# Fitting a nanobody to an exonuclease domain, swap by swap

An aspartate sits on a strand of this target, with hydrophobic side chains and acidic glutamates for neighbours and an isoleucine-rich helix nearby. The target is an exonuclease domain-containing protein from Pseudomonadota, and the binder is a 117-residue nanobody. All structures and binding effects here are computed, and would take experiments to confirm.

Target sequence: MRLIILDTETTGLSPAEGRIVEIAAVEMLDGKLTGREFHHLLNPECPISEEISEIIGINDAMVADKPAFADIAQAFIDFVGDDKLVVHRAEFDKAFLGMS

Starting nanobody: QVQLVESGGGLVQAGDSLRLSCAASGRTIEDARMGWFRQAPGKERERVASISAFGIRKDYADSVKGRFTISRDNAKRTLYLQMNTLKPEDTAVYYCAALDERGRLYWGQGTQVTVSS

Backbone model:
């Protein structure tokens, strides 16, 4: 079974307009990583707070010349392929980690 | 509330290894980015390493690349820092940090690492 594992980073304290600044996805086949990955820094088109930048290691200067998500969306769809599950959710994480 | 408790610090000699642990407890940590920071006396706190929620992305300060490895065990709610080939310059209080999905930043109390020459 092919599975795409997805991590994203966002602009943090801009919830109404929260935007992705980094997308990282890896392919797993029959429970094993295949080595295929999809990774981009993205221009969120809004500021990243200094506090968020400190922990994620991504600041406004690093993403100023990067594509917006819309510019790479088709490439992401092509990487995911024929509707294999892409999972990055608080509910998934809670179920997986057994959080109370 | 999220609580972070570091352990594993101590006094070692240059060239030694240490493994730091950070136990996380509380409400919501499942999709948090986590990291290790350090602060030496008289210096500003600096990022040592960070790791994404599923561990797909790991980032390291240049001064520790190739020597330190960050990892996490989400089932145990524990963050690790494997520190190899320690140098006197690595002497600092090491702090665990977590950044939740709403942008709230949580810090541990810190654990002292002292590397003698």
């Amino acid at each position: 079974m092919r599975l795409i594992i997805l991590d994203t980073e966002t602009t943090g304290l801009s919830p109404a307009e929260g935007r992705i600044v980094e997308i990282a996805a890896v392919e797993m086949l029959d429970g094993k990583l295949t080595g295929r990955e999809f990774h981009h820094l993205l221009n969120p088109e809004c500021p990243i707070s200094e506090e968020i930048s400190e922990i994620i290691g991504i600041n406004d200067a690093m993403v100023a010349d990067k594509p917006a998500f819309a510019d790479i969306a088709q490439a992401f769809i092509d990487f995911v392929g024929d509707d294999k599950l892409v999972v990055h959710r608080a509910e998934f994480d809670k179920a997986f980690l057994g959080m109370s | 509330q999220v609580q972070l408790v570091e352990s594993g610090g101590g006094l070692v000699q240059a060239g030694d290894s240490l493994r730091l642990s950070c136990a996380a407890s509380g409400r919501t940590i499942e999709d948090a980015r986590m990291g290790w920071f350090r602060q030496a006396p008289g210096k500003e706190r600096e990022r040592v390493a960070s790791i994404s929620a599923f561990g797909i992305r790991k980032d390291y300060a240049d001064s520790v690349k190739g020597r330190f490895t960050i990892s996490r065990d989400n089932a145990k709610r524990t963050l690790y820092l494997q520190m190899n080939t320690l140098k006197p310059e690595d002497t600092a209080v090491y702090y665990c940090a977590a950044l939740d999905e709403r942008g709230r930043l949580y810090w541990g109390q810190g654990t002292q690492v002292t590397v003698s020459s």

Numbering runs sequentially along each chain, not by an antibody scheme. That aspartate is the target's Asp7, and the binder's CDR2 loop lies against it. Each round makes its swaps on the running best, initially the starting nanobody.

## D31R

The binder's Asp31, in CDR1, has no steady contact with the target. With arginine here, does predicted binding drop?

No, it holds steady. Arg31 rests against the target's His88, but the added contact brings no clear gain, and Asp31 stays.

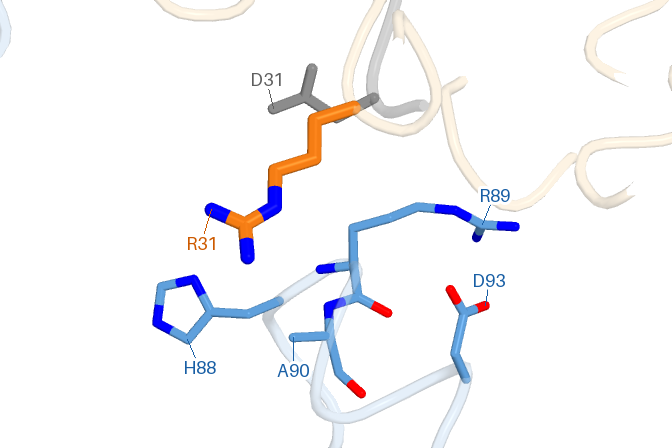
D31R near the target's His88 and Arg89, with the old side chain gray, the new one orange and target residues blue. These views use one predicted model apiece and draw its polar contacts as dashes; the text counts only contacts that most of the models share.

## I56H

The binder's Ile56, in CDR2, nestles against the target's Ile5, Leu6, Asp7, Ala24 and Val26, and its backbone hydrogen-bonds to Asp7. Imagine histidine in its place. How would affinity compare?

Predicted affinity is lower, and the variant finds no convincing placement on the target. A polar ring probably suits this largely hydrophobic patch poorly. The swap is dropped.

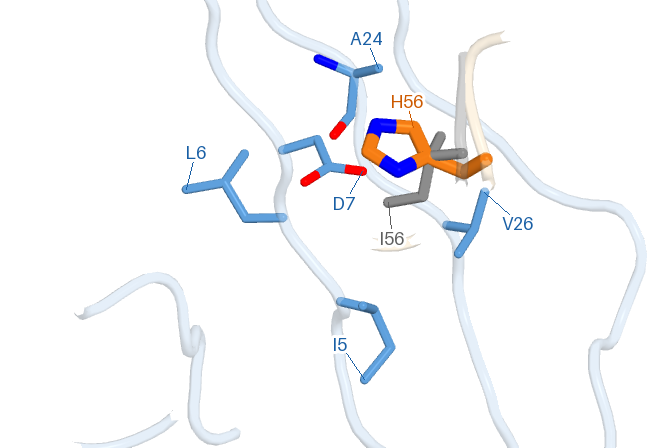
I56H laid onto the earlier design's pose, beside the target's Ile5, Asp7, Ala24 and Val26.

## I56F + L105R

The binder's Ile56 becomes phenylalanine, while its Leu105, a CDR3 residue touching the target's Glu51, becomes arginine. Does the pair weaken the interaction?

Yes, the modelled interaction weakens, and no reliable pose emerges. Phenylalanine may be too bulky for the patch, but either swap could be responsible. Neither is kept.

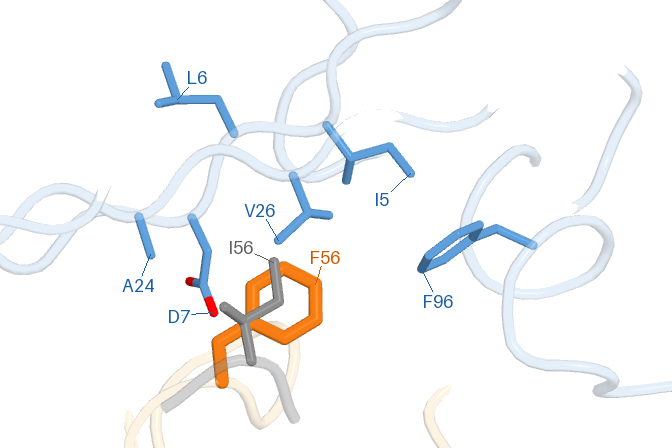
I56F beside the target's Ile5, Leu6, Ala24, Val26 and Phe96.

## G26H

The binder's Gly26, in CDR1, makes no lasting contact with the target. Does histidine here hurt binding?

No, predicted binding is essentially unchanged. His26 also stays clear of the target, which likely explains the indifference. Glycine remains.

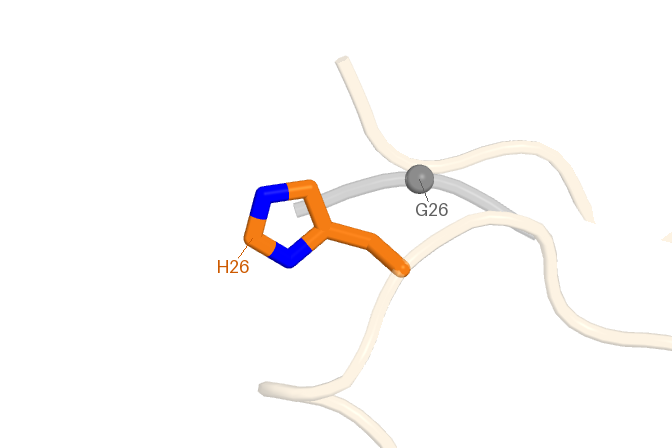
G26H, with no target residue close enough to draw.

## I56V + R57H

The binder's Ile56 shrinks to valine, and its neighbour Arg57 becomes histidine. That arginine lies against the target's Ala24, forms a salt bridge with Glu22 and hydrogen-bonds to His39. Is the association less stable?

Yes, it is predicted to be less stable, with no dependable pose. Valine offers less hydrophobic surface, and histidine is shorter than arginine and mostly uncharged, so both could contribute. Both are discarded.

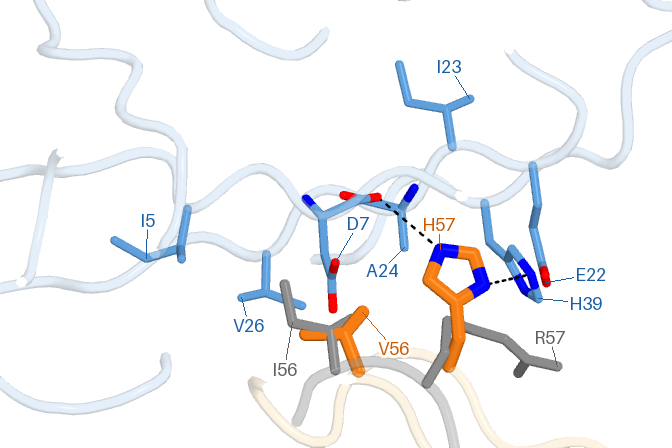
I56V + R57H beside the target's Ile5, Glu22, Ala24, Val26 and His39.

## F54M + I56L

The binder's Phe54, in CDR2, touches the target's Ile5, Asp7 and His88, with a backbone hydrogen bond to Asp7. It becomes methionine, and the binder's Ile56 becomes leucine. Does binding drop?

No, predicted binding climbs, and this becomes the running best. Both new residues keep their predecessors' partners, while the binder's framework Arg47 gains a hydrogen bond to the backbone of the target's Glu54. More flexible hydrophobic side chains may settle better against the strands, though neither swap can be credited alone.

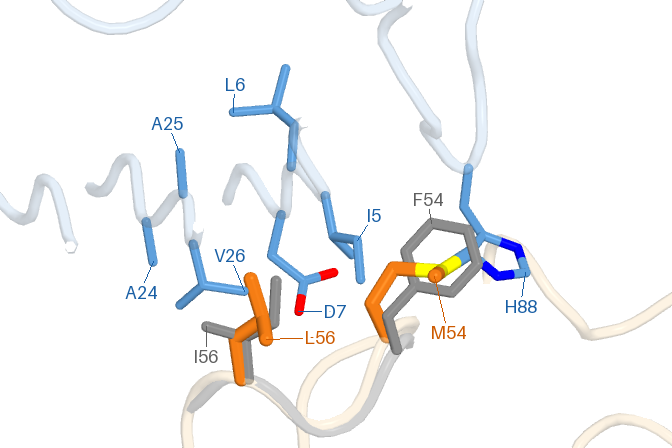
F54M + I56L against the target's Ile5, Asp7, Ala24, Val26 and His88.

## A53S

The binder's Ala53, in CDR2, touches the target's His88 and hydrogen-bonds to Asp7 through its backbone. Picture the running best with only a serine added here in its place. How does affinity compare?

It is predicted to be lower. Ser53 adds a hydrogen bond to Asp7 but loses the His88 contact, and the binder's Asp31 loses a hydrogen bond to the backbone of the target's Arg89. The new bond may not repay those losses, so alanine stays.

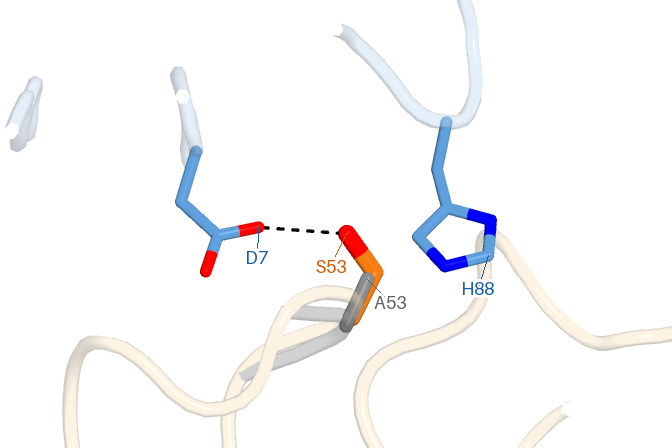
A53S beside the target's Asp7 and His88.

## D31Y + R57Y

In the running best, the binder's Asp31 touches and hydrogen-bonds to the target's His88 and Arg89, while its Arg57 still pairs with Glu22. Do tyrosines at both positions weaken the interaction?

Yes, the predicted interaction is far weaker, and the binder has no credible pose. Losing the Glu22 salt bridge is a plausible cause, but tyrosine at 31 may also be at fault. Neither swap survives.

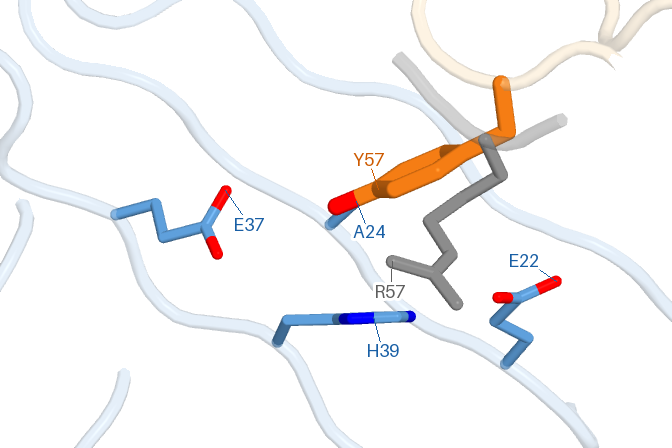
R57Y near the target's Glu22, Ala24, Glu37 and His39.

## E101G

The binder's Glu101, in CDR3, only grazes the target's Gly12, Leu13, Arg89 and Phe92. Does trimming it to glycine hurt binding?

No, modelled binding hardly moves. Gly101 brushes most of the same residues, although the binder's Arg47 loses its bond to Glu54. The glutamate apparently contributes little, and the running best stands.

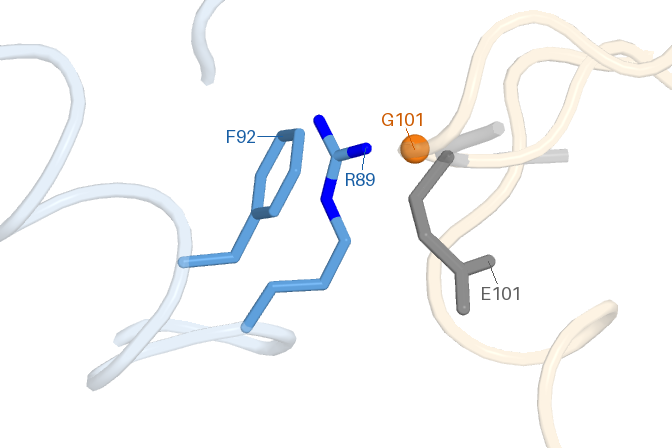
E101G near the target's Arg89 and Phe92.

## E101R

The binder's lightly engaged Glu101 now becomes arginine, reversing its charge. Does that make the association less stable?

No, the computed association becomes more stable, and the swap is carried forward. Arg101 hydrogen-bonds to the target's Thr8, though the binder's Asp31 gives up its bond to the Arg89 backbone. Since glycine made little difference, the gain probably comes from arginine's reach and positive charge near an acidic site, rather than from removing glutamate.

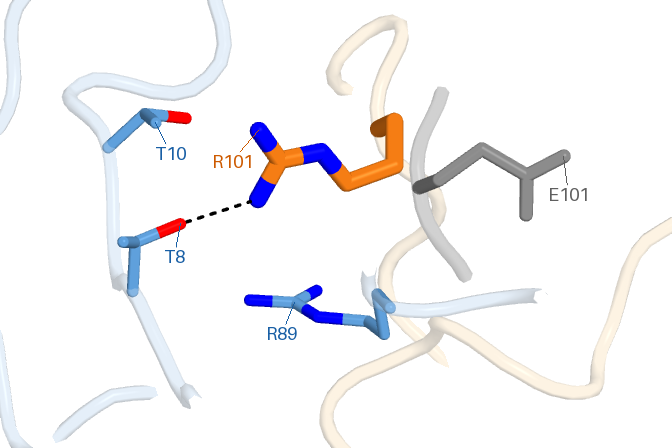
E101R near the target's Thr8, Thr10 and Arg89.

## R104N

The binder's Arg104, also in CDR3, has no steady partner on the target. With asparagine here, does binding drop?

No, it is predicted to hold steady. Asn104 has no partner either. A few contacts appear elsewhere, including some with the target's Ile55, without clear benefit. Arginine stays.

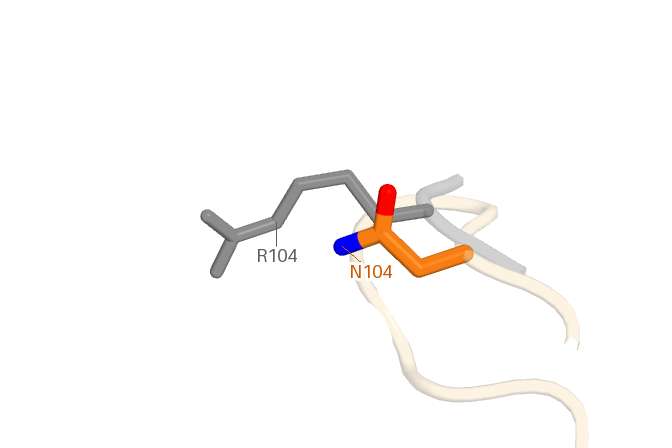
R104N, with no target residue within drawing range.

## R101Y

The binder's Arg101 hydrogen-bonds to the target's Thr8. Suppose it alone changes, to tyrosine. How would affinity compare?

Expected affinity is lower. Tyr101 leaves Thr8 to lean on and hydrogen-bond to the target's Glu91, and the binder's Arg45 gains a salt bridge with Glu54. These apparently cannot replace the Thr8 bond and the positive charge, so Arg101 remains.

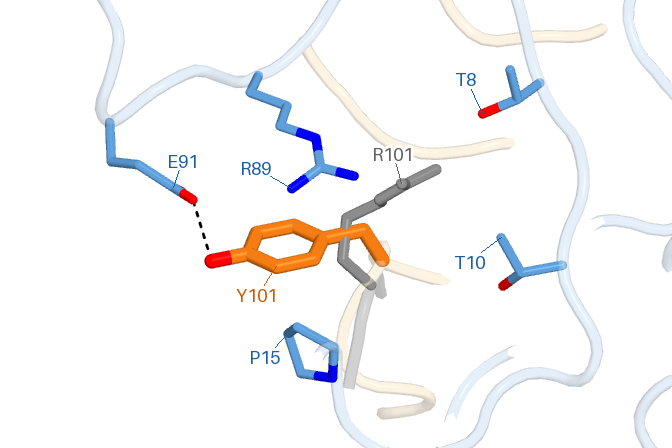
R101Y near the target's Thr8, Arg89 and Glu91.

## L56V + D59E

The binder's Leu56 sits against the target's Ile5, Asp7, Ala24 and Val26, while its Asp59, in CDR2, just skims the target's Ile56. Do valine at 56 and glutamate at 59 weaken the interaction?

Yes, the modelled interaction weakens, and both are dropped. Val56 keeps those partners, but Glu59 brings its negative charge near the target's Glu22. The binder's Arg57 no longer packs against Glu22, and its Ser50 loses a hydrogen bond to the target's Ile55 backbone. Repulsion may contribute, but the pair cannot establish that.

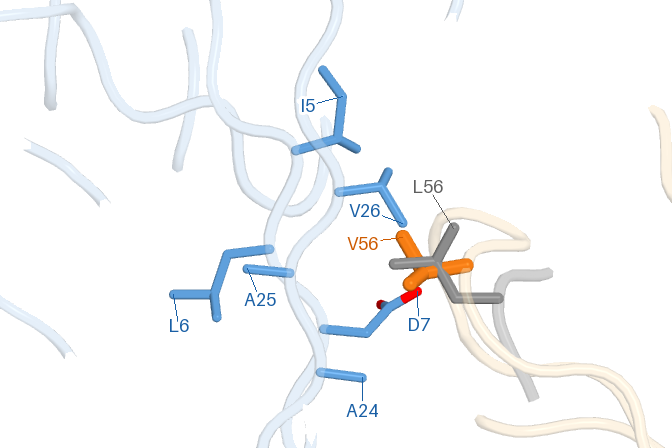
L56V, from the paired swap, beside the target's Ile5, Asp7, Ala24 and Val26.

## L56V

Now the binder's Leu56 alone becomes valine, against the same hydrophobic patch. Does that hurt binding?

Yes, predicted binding suffers. Val56 keeps its partners and adds the target's Ala25, yet the same Ser50 and Arg57 contacts vanish, along with the bond from the binder's Arg47 to Glu54. Those losses therefore do not need Glu59. The shorter side chain may shift how the binder sits, and leucine stays.

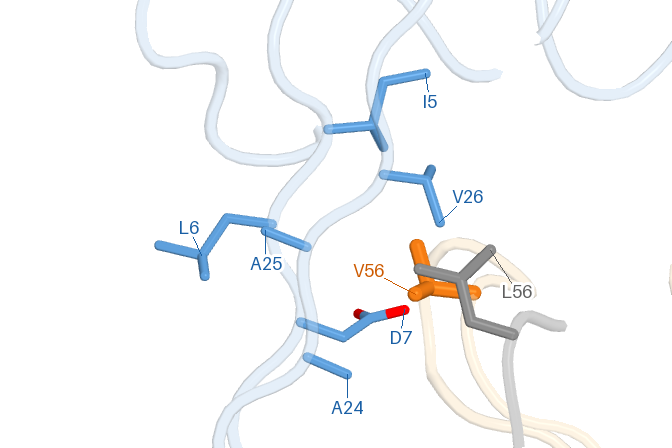
L56V alone beside the target's Ile5, Ala24, Ala25 and Val26.

## L105M

In the running best, the binder's Leu105 makes only glancing contact with the target's Ile55. Does methionine make the association less stable?

No, predicted stability rises, giving a new running best. Met105 lies against both Glu51 and Ile55 on the target's helix, while the binder's Arg33 gains contact with Ile55 and its Arg47 with Glu54. The longer, unbranched side chain probably reaches surface that leucine misses.

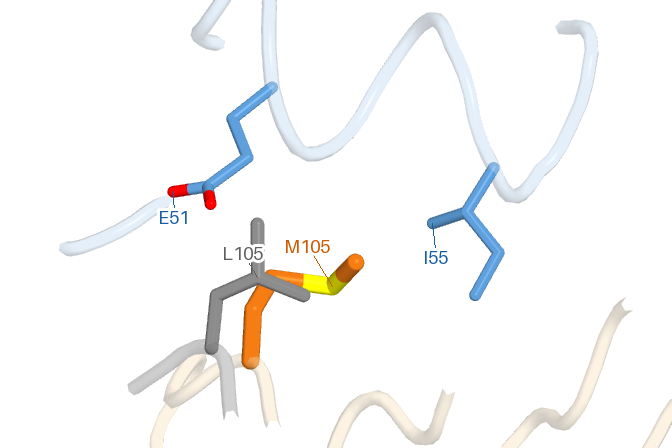
L105M beside the target's Glu51 and Ile55.

## R33F + M34V

The binder's Arg33, in CDR1, forms a salt bridge with the target's Glu9 and rests on its Ile55 and Ile56. The adjacent Met34 scarcely reaches Ile55. With phenylalanine at 33 and valine at 34, does binding drop?

Yes, predicted binding drops sharply, leaving no trustworthy pose. Losing the salt bridge is a likely cause, though valine could also disturb the nanobody's core, where position 34 usually points. Neither is kept.

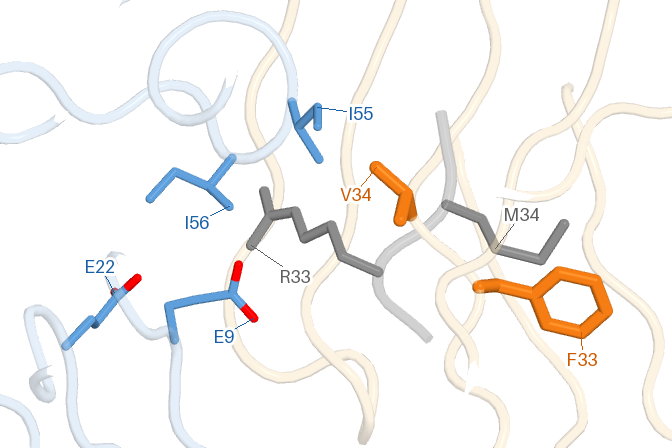
R33F + M34V near the target's Glu9, Glu22, Ile55 and Ile56.

## What this target wants

The best design overall carries F54M + I56L + E101R + L105M. It is predicted to bind far better than the start, with moderate confidence in the modelled interface.

Its sequence: QVQLVESGGGLVQAGDSLRLSCAASGRTIEDARMGWFRQAPGKERERVASISAMGLRKDYADSVKGRFTISRDNAKRTLYLQMNTLKPEDTAVYYCAALDRRGRMYWGQGTQVTVSS

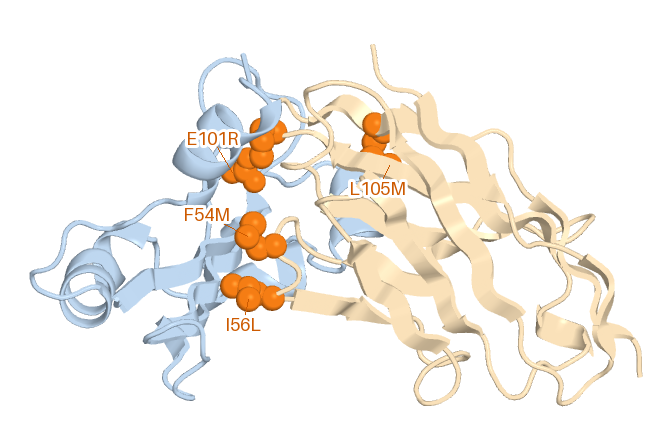
The final complex, with the target pale blue, the binder pale orange and side chains that differ from the start as orange spheres.

The predictions favor a CDR2 that surrounds the target's Asp7 with hydrogen bonds, from the binder's Ser52 and the backbone of residues 53 to 56. They prefer alanine to serine at 53, and methionine at 54 together with leucine at 56, which covers the target's Ile5, Ala24 and Val26.

Around that core, they favor arginine at binder positions 33, 57 and 101, facing the target's Glu9, Glu22 and Thr8 respectively, though only 101 was varied alone. Along the target's helix, the binder's Phe37, Leu99 and Met105 supply hydrophobic cover for Ile55, while Arg47 and Ser50 hydrogen-bond to the helix backbone.

The predictions argue against histidine or valine at binder position 56 and tyrosine at 101. Paired swaps also suggest caution with phenylalanine at 56, glutamate at 59, and any replacement of Arg33 or Arg57. Positions 26 and 104, which make no steady contact, offered no predicted gain.